Q: The target is diadenosine tetraphosphate hydrolase from Bacteroidota.

Target sequence: MQSRFKTIEYLKTGNSKQKRAFNTLKTLNVFEDLSHYTPILTGTVPIEIDLPESDLDIICYCNNFQKFTTDLRLLYGHHLNFQVKTYAEGEFKDKAAVAVFNFNGFEIEIFGKNTPTEKQNAYRHMLIEAQILNSHGPEFKLEIIRLKKNGFKTEPAFAKALGLEGNPYQALLNLEQNTK

Starting minibinder sequence: QSPRLTPAQRAEAEATLAELRRKVAAGEPFDDDFSRRLISVLITLLDHGEEELAREFRSALSPEQLRRAVKVARAQ

Predicted structure:
């Protein structure tokens, strides 16, 4: 499961949005340029529950935020609407850096924090959601898309469709599969 | 406010831009020392808000030249 999403090769033979995402990410060269930050494409496009206006969300592992944001400015700072910001560690979040820009009809978000990408919640949620979609079949996928069109965020939509109680984000993490 | 380029920094940036343009026009590959100097200058320009001069550097570079220079200069 997890090894499929560590590259973007699966997008090449996917649906039309996934193929366009593949070409966009290859043109940006983002996975090669940022390889030492172990980038992973996350969100809804990888698991085919995206809405028409879904963006491309890339998570990275960094421990030197100034170096990370400087690299992003050097590589992507010329793209339309480019912004980069570092968020200080706070009561409800770790220190993080986020760059956003527009390219090829997508909003590109590149997110970095001092946690290995395979342990970041964005990746863990995506893997859990992929497993649920795979085990429940197409009627469940259509229900998730219907809930998202009605205004649910992704994790709340999964929690509602599965009948989970409590905080949707934590409830989904409680379903994380071990390989034993 | 106080992050304006010094005259020495500006002279170095302009000399590096001239050398960049000469190398690109001649089809000359960038050695590692030039790549490090190029990226060091670009970082200085970005840190001081010198958008026009930074844009001149970018217009002289292909995306591939920029990526290669960044890789050389930013490898740890």
């Amino acid at each position: 499961m997890q090894s499929r999403f560590k590259t973007i090769e699966y997008l090449k033979t996917g649906n039309s949005k996934q193929k366009r995402a593949f070409n966009t990410l290859k043109t940006l060269n983002v996975f090669e340029d940022l390889s030492h930050y172990t980038p992973i494409l996350t969100g809804t496009v990888p698991i085919e529950i995206d809405l028409p206006e879904s963006d491309l969300d890339i998570i990275c592992y960094c421990n030197n935020f100034q170096k990370f944001t400087t690299d992003l400015r050097l590589l992507y700072g010329h793209h339309l609407n480019f912004q980069v910001k570092t968020y200080a560690e706070g009561e409800f979040k770790d220190k993080a850096a986020v760059a956003v820009f527009n390219f090829n009809g997508f909003e590109i978000e590149i997110f970095g924090k001092n946690t290995p990408t395979e342990k970041q919640n964005a990746y863990r949620h995506m893997l859990i959601e992929a497993q649920i979609l795979n085990s429940h079949g197409p009627e469940f996928k259509l229900e998730i898309i219907r809930l998202k069109k009605n205004g649910f965020k992704t994790e709340p939509a999964f929690a509602k469709a599965l009948g989970l109680e409590g905080n949707p984000y934590q409830a989904l993490l409680n379903l994380e599969q071990n390989t034993k | 406010q106080s992050p304006r380029l010094t005259p020495a920094q500006r002279a170095e940036a302009e000399a590096t831009l001239a050398e960049l343009r000469r190398k690109v026009a001649a089809g000359e590959p960038f050695d590692d020392d030039f790549s490090r100097r190029l990226i060091s200058v670009l970082i200085t320009l970005l840190d001081h808000g010198e958008e026009e001069l930074a844009r001149e550097f970018r217009s002289a570079l292909s995306p591939e030249q920029l990526r290669r220079a960044v890789k050389v200069a930013r490898a740890q």

All structures and outcomes discussed here are a model's predictions, unverified by experiment.

What does the binder mutation R67L do?

A: It scores far below the starting design. In helix 4, the binder's R67 lies against the target's N29 and D33, and with leucine there the model cannot place the binder with confidence. A short, oily side chain is probably a poor partner for an amide and a carboxylate. The starting sequence remains the working design.

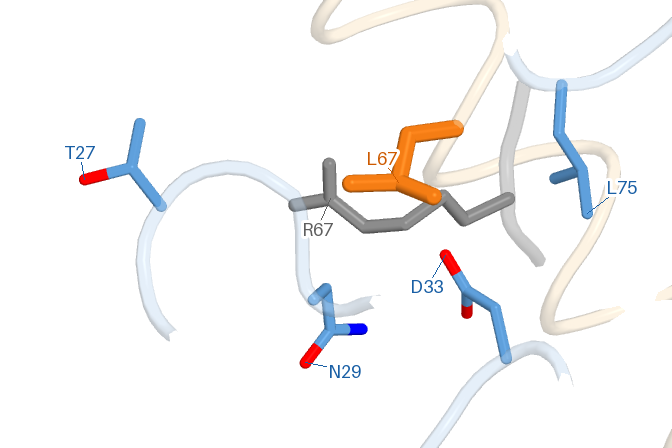
R67L near the target's N29 and D33, with the old side chain in gray, the new one in orange and target residues in blue. Only one of the repeated predictions is pictured each time, with dashes for its possible hydrogen bonds; the text goes by what most predictions agree on, which may be fewer bonds.

Q: How does R74Q fare, farther along that helix?

A: It is computed to be strongly unfavorable. The binder's R74 forms a salt bridge with the target's D71 and touches its L74, although it also sits near the target's positively charged K67. The glutamine variant has no reliable docked arrangement. Removing the charge might ease repulsion from K67, but losing the salt bridge seems to cost more.

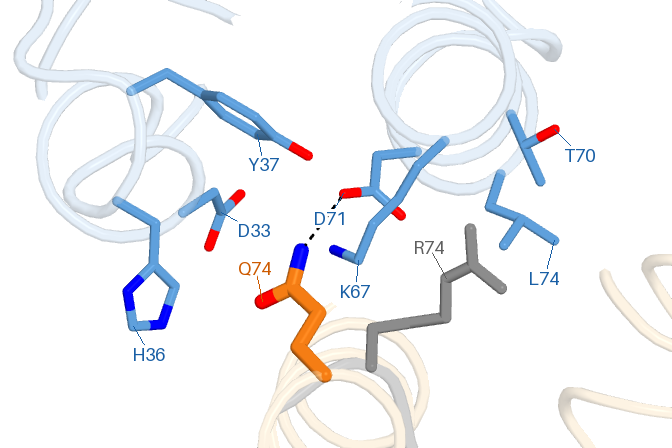
R74Q beside the target's K67, D71 and L74.

Q: What about reversing a charge in helix 3, with R58D?

A: This variant falls far below the working design. The binder's R58 hydrogen-bonds to the target backbone at R73 and L74 and rests against H78. With aspartate, the binder's placement becomes uncertain. Aspartate is much shorter and cannot donate hydrogen bonds to backbone carbonyls, which may explain the drop.

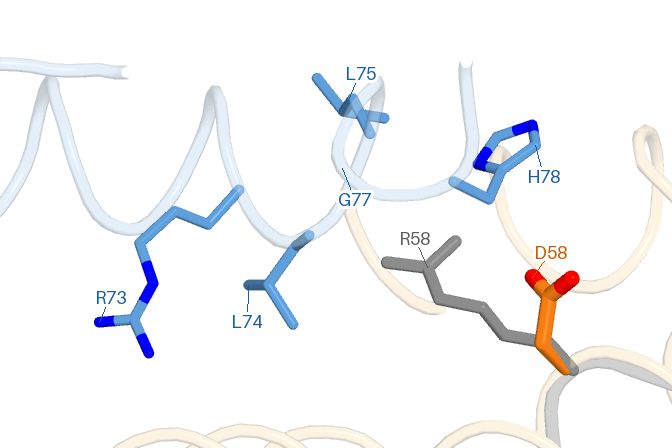
R58D, overlaid on the earlier design's pose, near the target's R73, L74 and H78.

Q: And an uncharged residue there, R58V?

A: Valine also scores far lower. No dependable complex emerges, so there are no new contacts to inspect. Its small, branched side chain cannot replace arginine's hydrogen bonds and probably falls short of the target's H78.

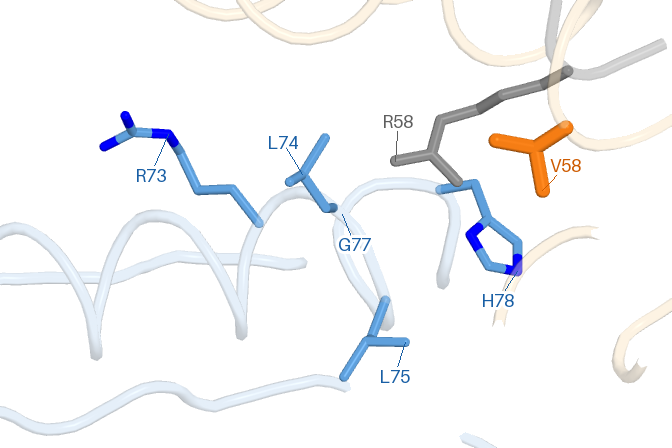
R58V with the target's R73, L74 and H78.

Q: What happens with I43S in helix 2?

A: The mutation is computed to be highly unfavorable. The binder's I43 sits against the target's T70 and L74, whereas the serine variant cannot be confidently docked. A small polar group presumably gives up the nonpolar cover that isoleucine provides for that leucine and the threonine's methyl group.

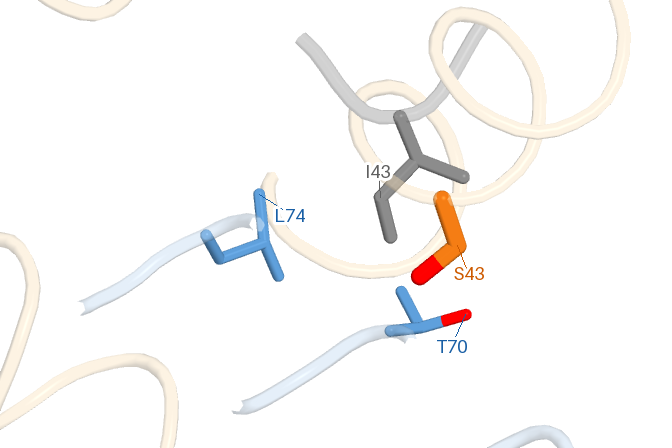
I43S opposite the target's T70 and L74.

Q: How does R58W compare?

A: It scores far above the working design and takes its place. The binder's W58 keeps a hydrogen bond to the target backbone at L74, loses the one at R73, and lies against G77 as well as H78. Elsewhere, the binder's I39 now meets the target's L74. Tryptophan likely suits this spot, where a target helix gives way to a loop, because it combines a hydrogen-bond donor with a broad, flat ring.

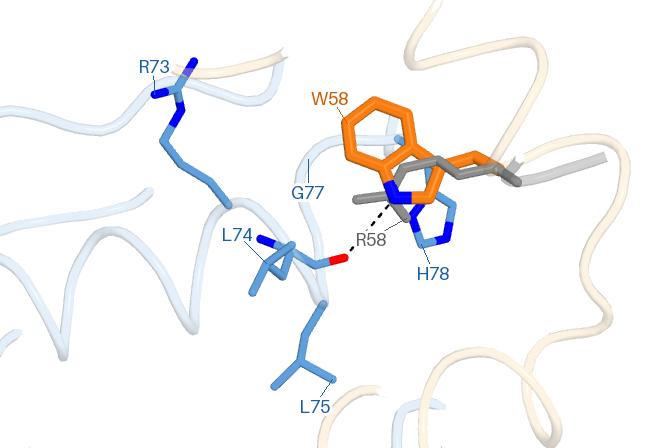
R58W beside the target's R73, L74, G77 and H78.

Q: With W58 in place, what does S2P do?

A: It is computed to be favorable, so the working design now carries S2P/R58W. Neither serine nor proline makes lasting contact with the target from this loop near the binder's N terminus. The variant does pick up a salt bridge between the binder's D47 and the target's R73, one also seen in the starting design. Proline may stiffen the loop, but the contacts do not show how a change here produces the gain.

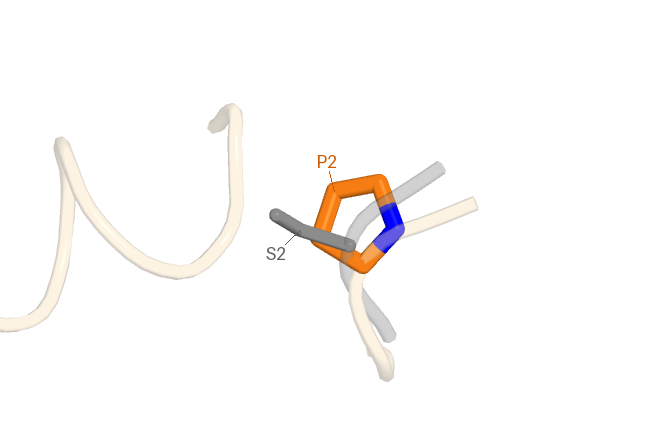
S2P in the binder, with no target residue near enough to be drawn.

Q: What comes of R74K, which keeps the positive charge?

A: It scores far below the new working design. In that design the binder's R74 touches the target's T70 and L74 and forms a salt bridge with D71. Lysine keeps the bridge and leans on D71, but leaves T70 and L74 and comes close to the like charge of the target's K67. Charge alone appears insufficient, and arginine's reach and flat end probably matter too.

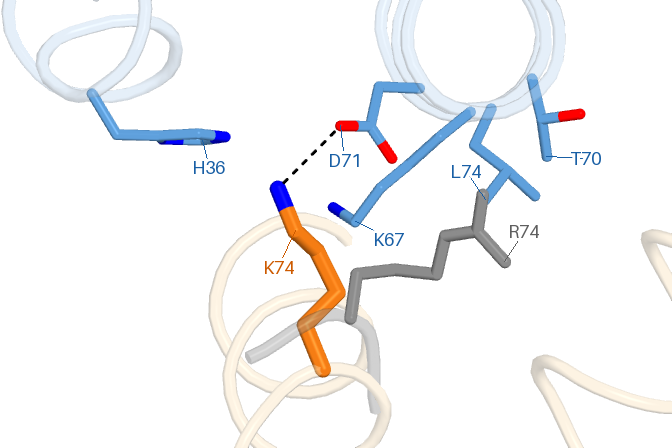
R74K among the target's K67, T70, D71 and L74.

Q: And removing that side chain with R74G?

A: That is computed to be very unfavorable. Glycine has no persistent contact with the target, so this position loses both the bridge to the target's D71 and the packing against T70 and L74. Its flexible backbone may also weaken helix 4.

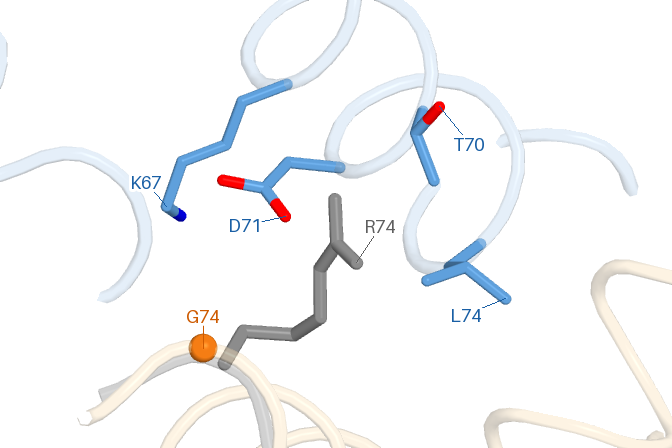
R74G facing the target's T70, D71 and L74.

Q: How does L42V turn out?

A: The variant scores far lower than the working design. Either side chain reaches from helix 2 to the target's L74, but with valine the salt bridge between the binder's D47 and the target's R73 disappears. Valine is shorter and less suited to helices, so it may alter how helix 2 sits even while the local contact survives.

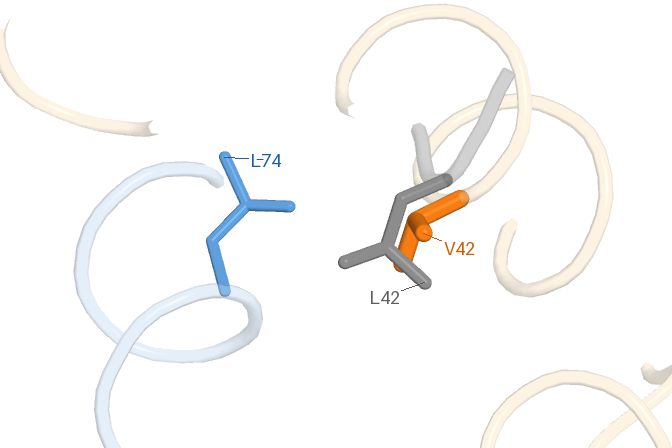
L42V next to the target's L74.

Q: What about a larger residue in helix 4, V70Y?

A: It scores about level with the working design, which keeps valine. The binder's V70 touches the target's L75. Tyrosine retains that contact and adds both packing and hydrogen bonds with the target's H36 and D71. Meanwhile, the binder's L46 gains contact with the target's L74, and the binder's R74 loses contact with the target's T70. These changes may offset each other, and new hydrogen bonds can bring little when they replace bonds to water.

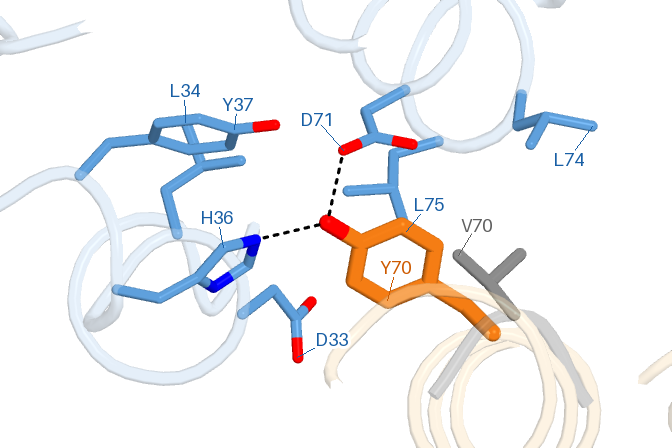
V70Y with the target's H36, D71 and L75.

Q: What is the result of R67K?

A: It is computed to be sharply unfavorable. Lysine meets the same target residues as arginine, N29 and D33, and carries the same charge, so the contacts do not explain the loss. Arginine's broader end may simply fit this polar patch better.

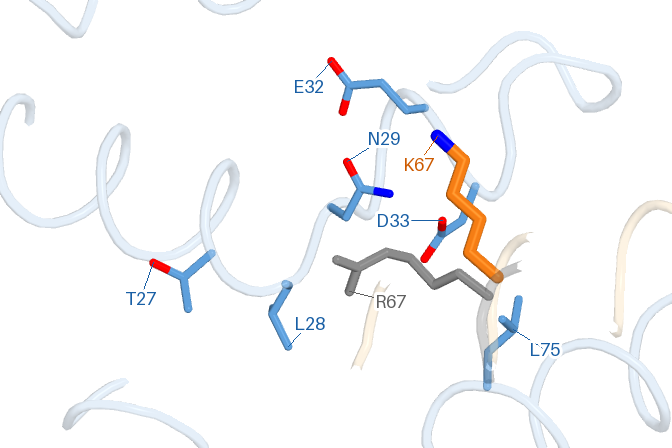
R67K near the target's N29, E32 and D33.

Q: And an aromatic ring at that position, R67Y?

A: Tyrosine scores far below arginine. It still touches the target's D33 but no longer meets N29. A rigid, neutral ring probably follows this surface less well, and it offers no positive charge to complement the aspartate.

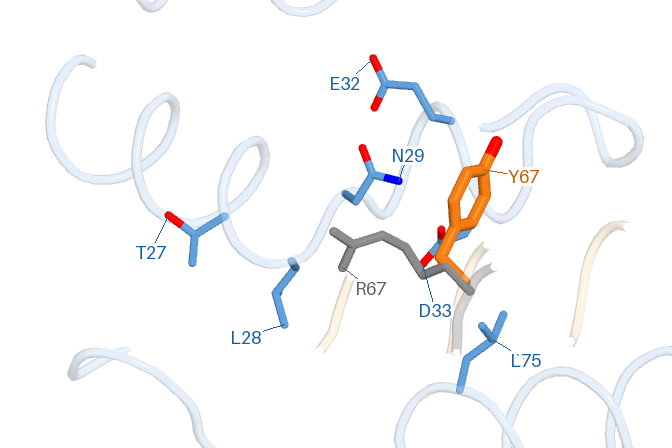
R67Y alongside the target's N29 and D33.

Q: What does tyrosine do in R74Y?

A: This mutation is computed to be strongly unfavorable too. Where arginine engages the target's T70, D71 and L74, tyrosine leaves the model unsure how the two proteins meet. The ring could supply nonpolar surface but cannot form a salt bridge, and this position seems to need both.

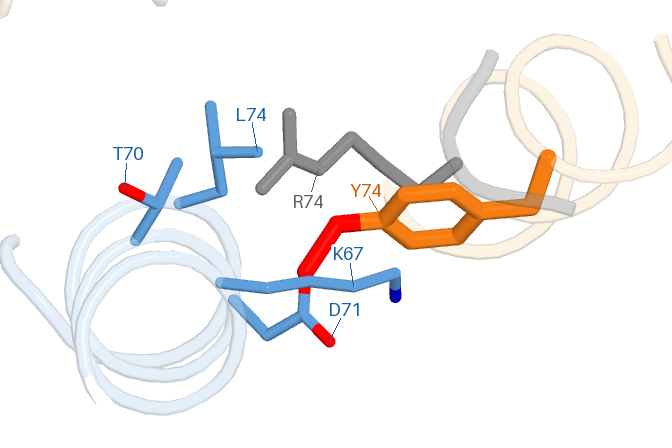
R74Y by the target's T70, D71 and L74.

Q: Back in helix 2, how does I43G score?

A: Far below the working design. Isoleucine covers the target's T70 and L74, while glycine only grazes L74. The binder's L46 gains contact with that leucine but loses its backbone hydrogen bond to the target's R73. Together with I43S, this suggests that the position needs nonpolar bulk, though glycine may also loosen the helix.

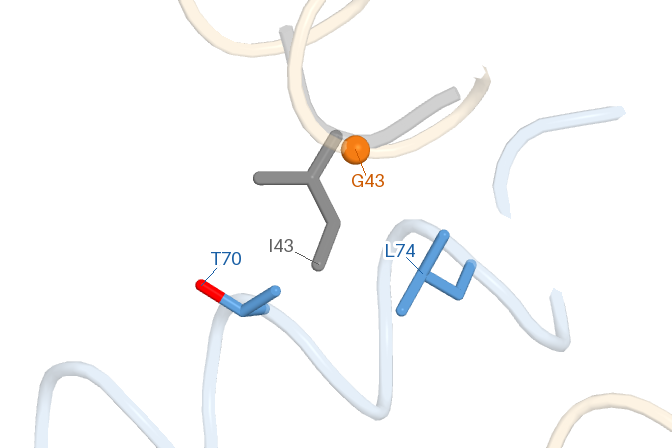
I43G across from the target's T70 and L74.

Q: What does L66M change?

A: It puts the variant far below the working design. From helix 4, the binder's L66 only brushes the target's L74, L75 and H78, and methionine makes fuller contact with L74. That does not account for the drop. Leucine's branched shape may help seat the binder's helices in a way the more flexible methionine cannot.

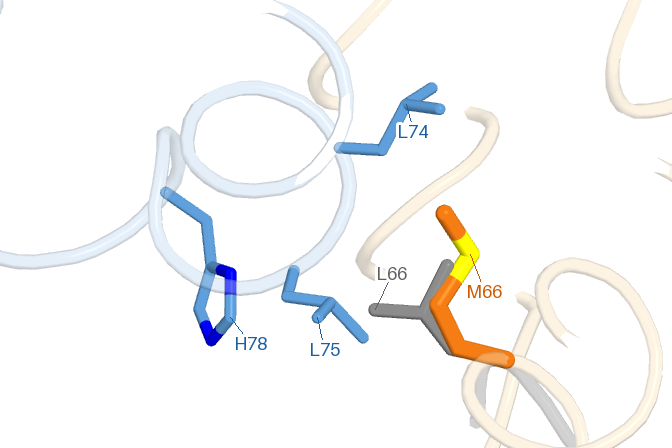
L66M near the target's L74, L75 and H78.

Q: How does R67N do?

A: It is computed to be highly unfavorable. Asparagine touches the target's D33 and adds a hydrogen bond to it, but loses contact with the target's N29. The new bond apparently cannot make up for arginine's length, shape and charge.

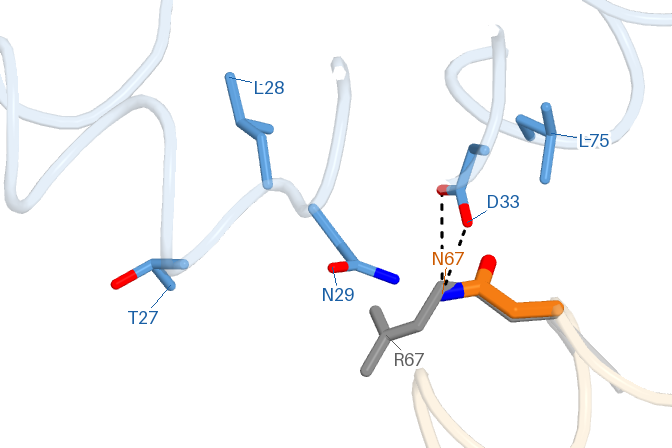
R67N beside the target's N29 and D33.

Q: What about exchanging one aromatic residue for another, W58Y?

A: The tyrosine variant scores far lower. It preserves the hydrogen bond to the target backbone at L74 and the contact with H78, but no longer covers G77. The binder's L46 also gains contact with the target's L74. Tryptophan's larger ring system may be what counts, since glycine has no side chain and lets a flat surface lie close to the backbone.

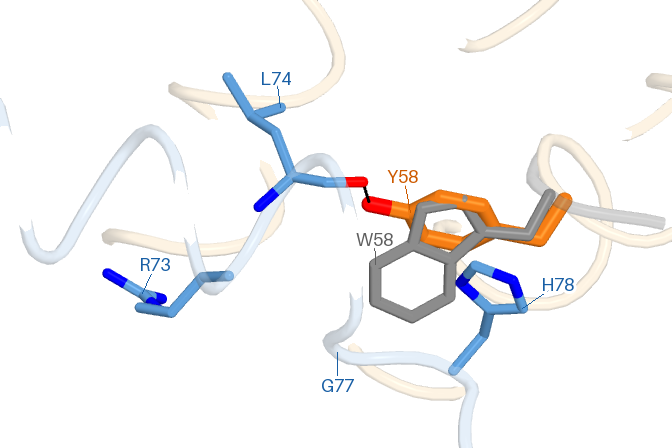
W58Y with the target's L74, G77 and H78.

Q: Which design comes out best overall?

A: The one carrying S2P/R58W, which scores far above the start and has a confidently predicted interface.

Its sequence: QPPRLTPAQRAEAEATLAELRRKVAAGEPFDDDFSRRLISVLITLLDHGEEELAREFWSALSPEQLRRAVKVARAQ

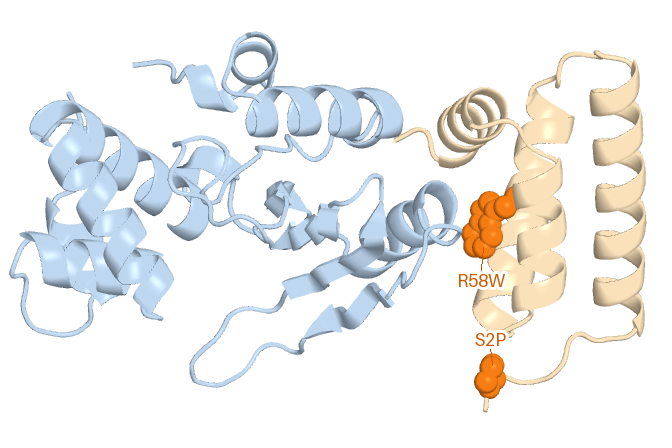
The whole complex, with the target in pale blue, the binder in pale orange and the S2P/R58W side chains as orange spheres.

Q: What does this target want from a binder?

A: The predictions favor nonpolar packing around the target's L74, supplied by the binder's I39, L42 and I43, with the binder's V70 against the neighboring L75. At binder position 58 they favor tryptophan, which hydrogen-bonds to the target backbone while covering G77 and H78.

Around that center, they favor arginine at binder position 67, against the target's N29 and D33, and at position 74, pairing with the target's D71 while touching T70 and L74. The binder's L46 and D47 hold the target's R73 through a backbone hydrogen bond and a salt bridge, though neither is tested by mutation. Proline is preferred at binder position 2 for reasons that remain unclear.

The predictions argue against shrinking the binder's L42, I43 or W58, swapping its L66 for methionine, or replacing either interface arginine, even with lysine. Binder position 70 tolerates tyrosine without benefit. Side-chain shape appears to matter here beyond keeping a charge or adding a hydrogen bond.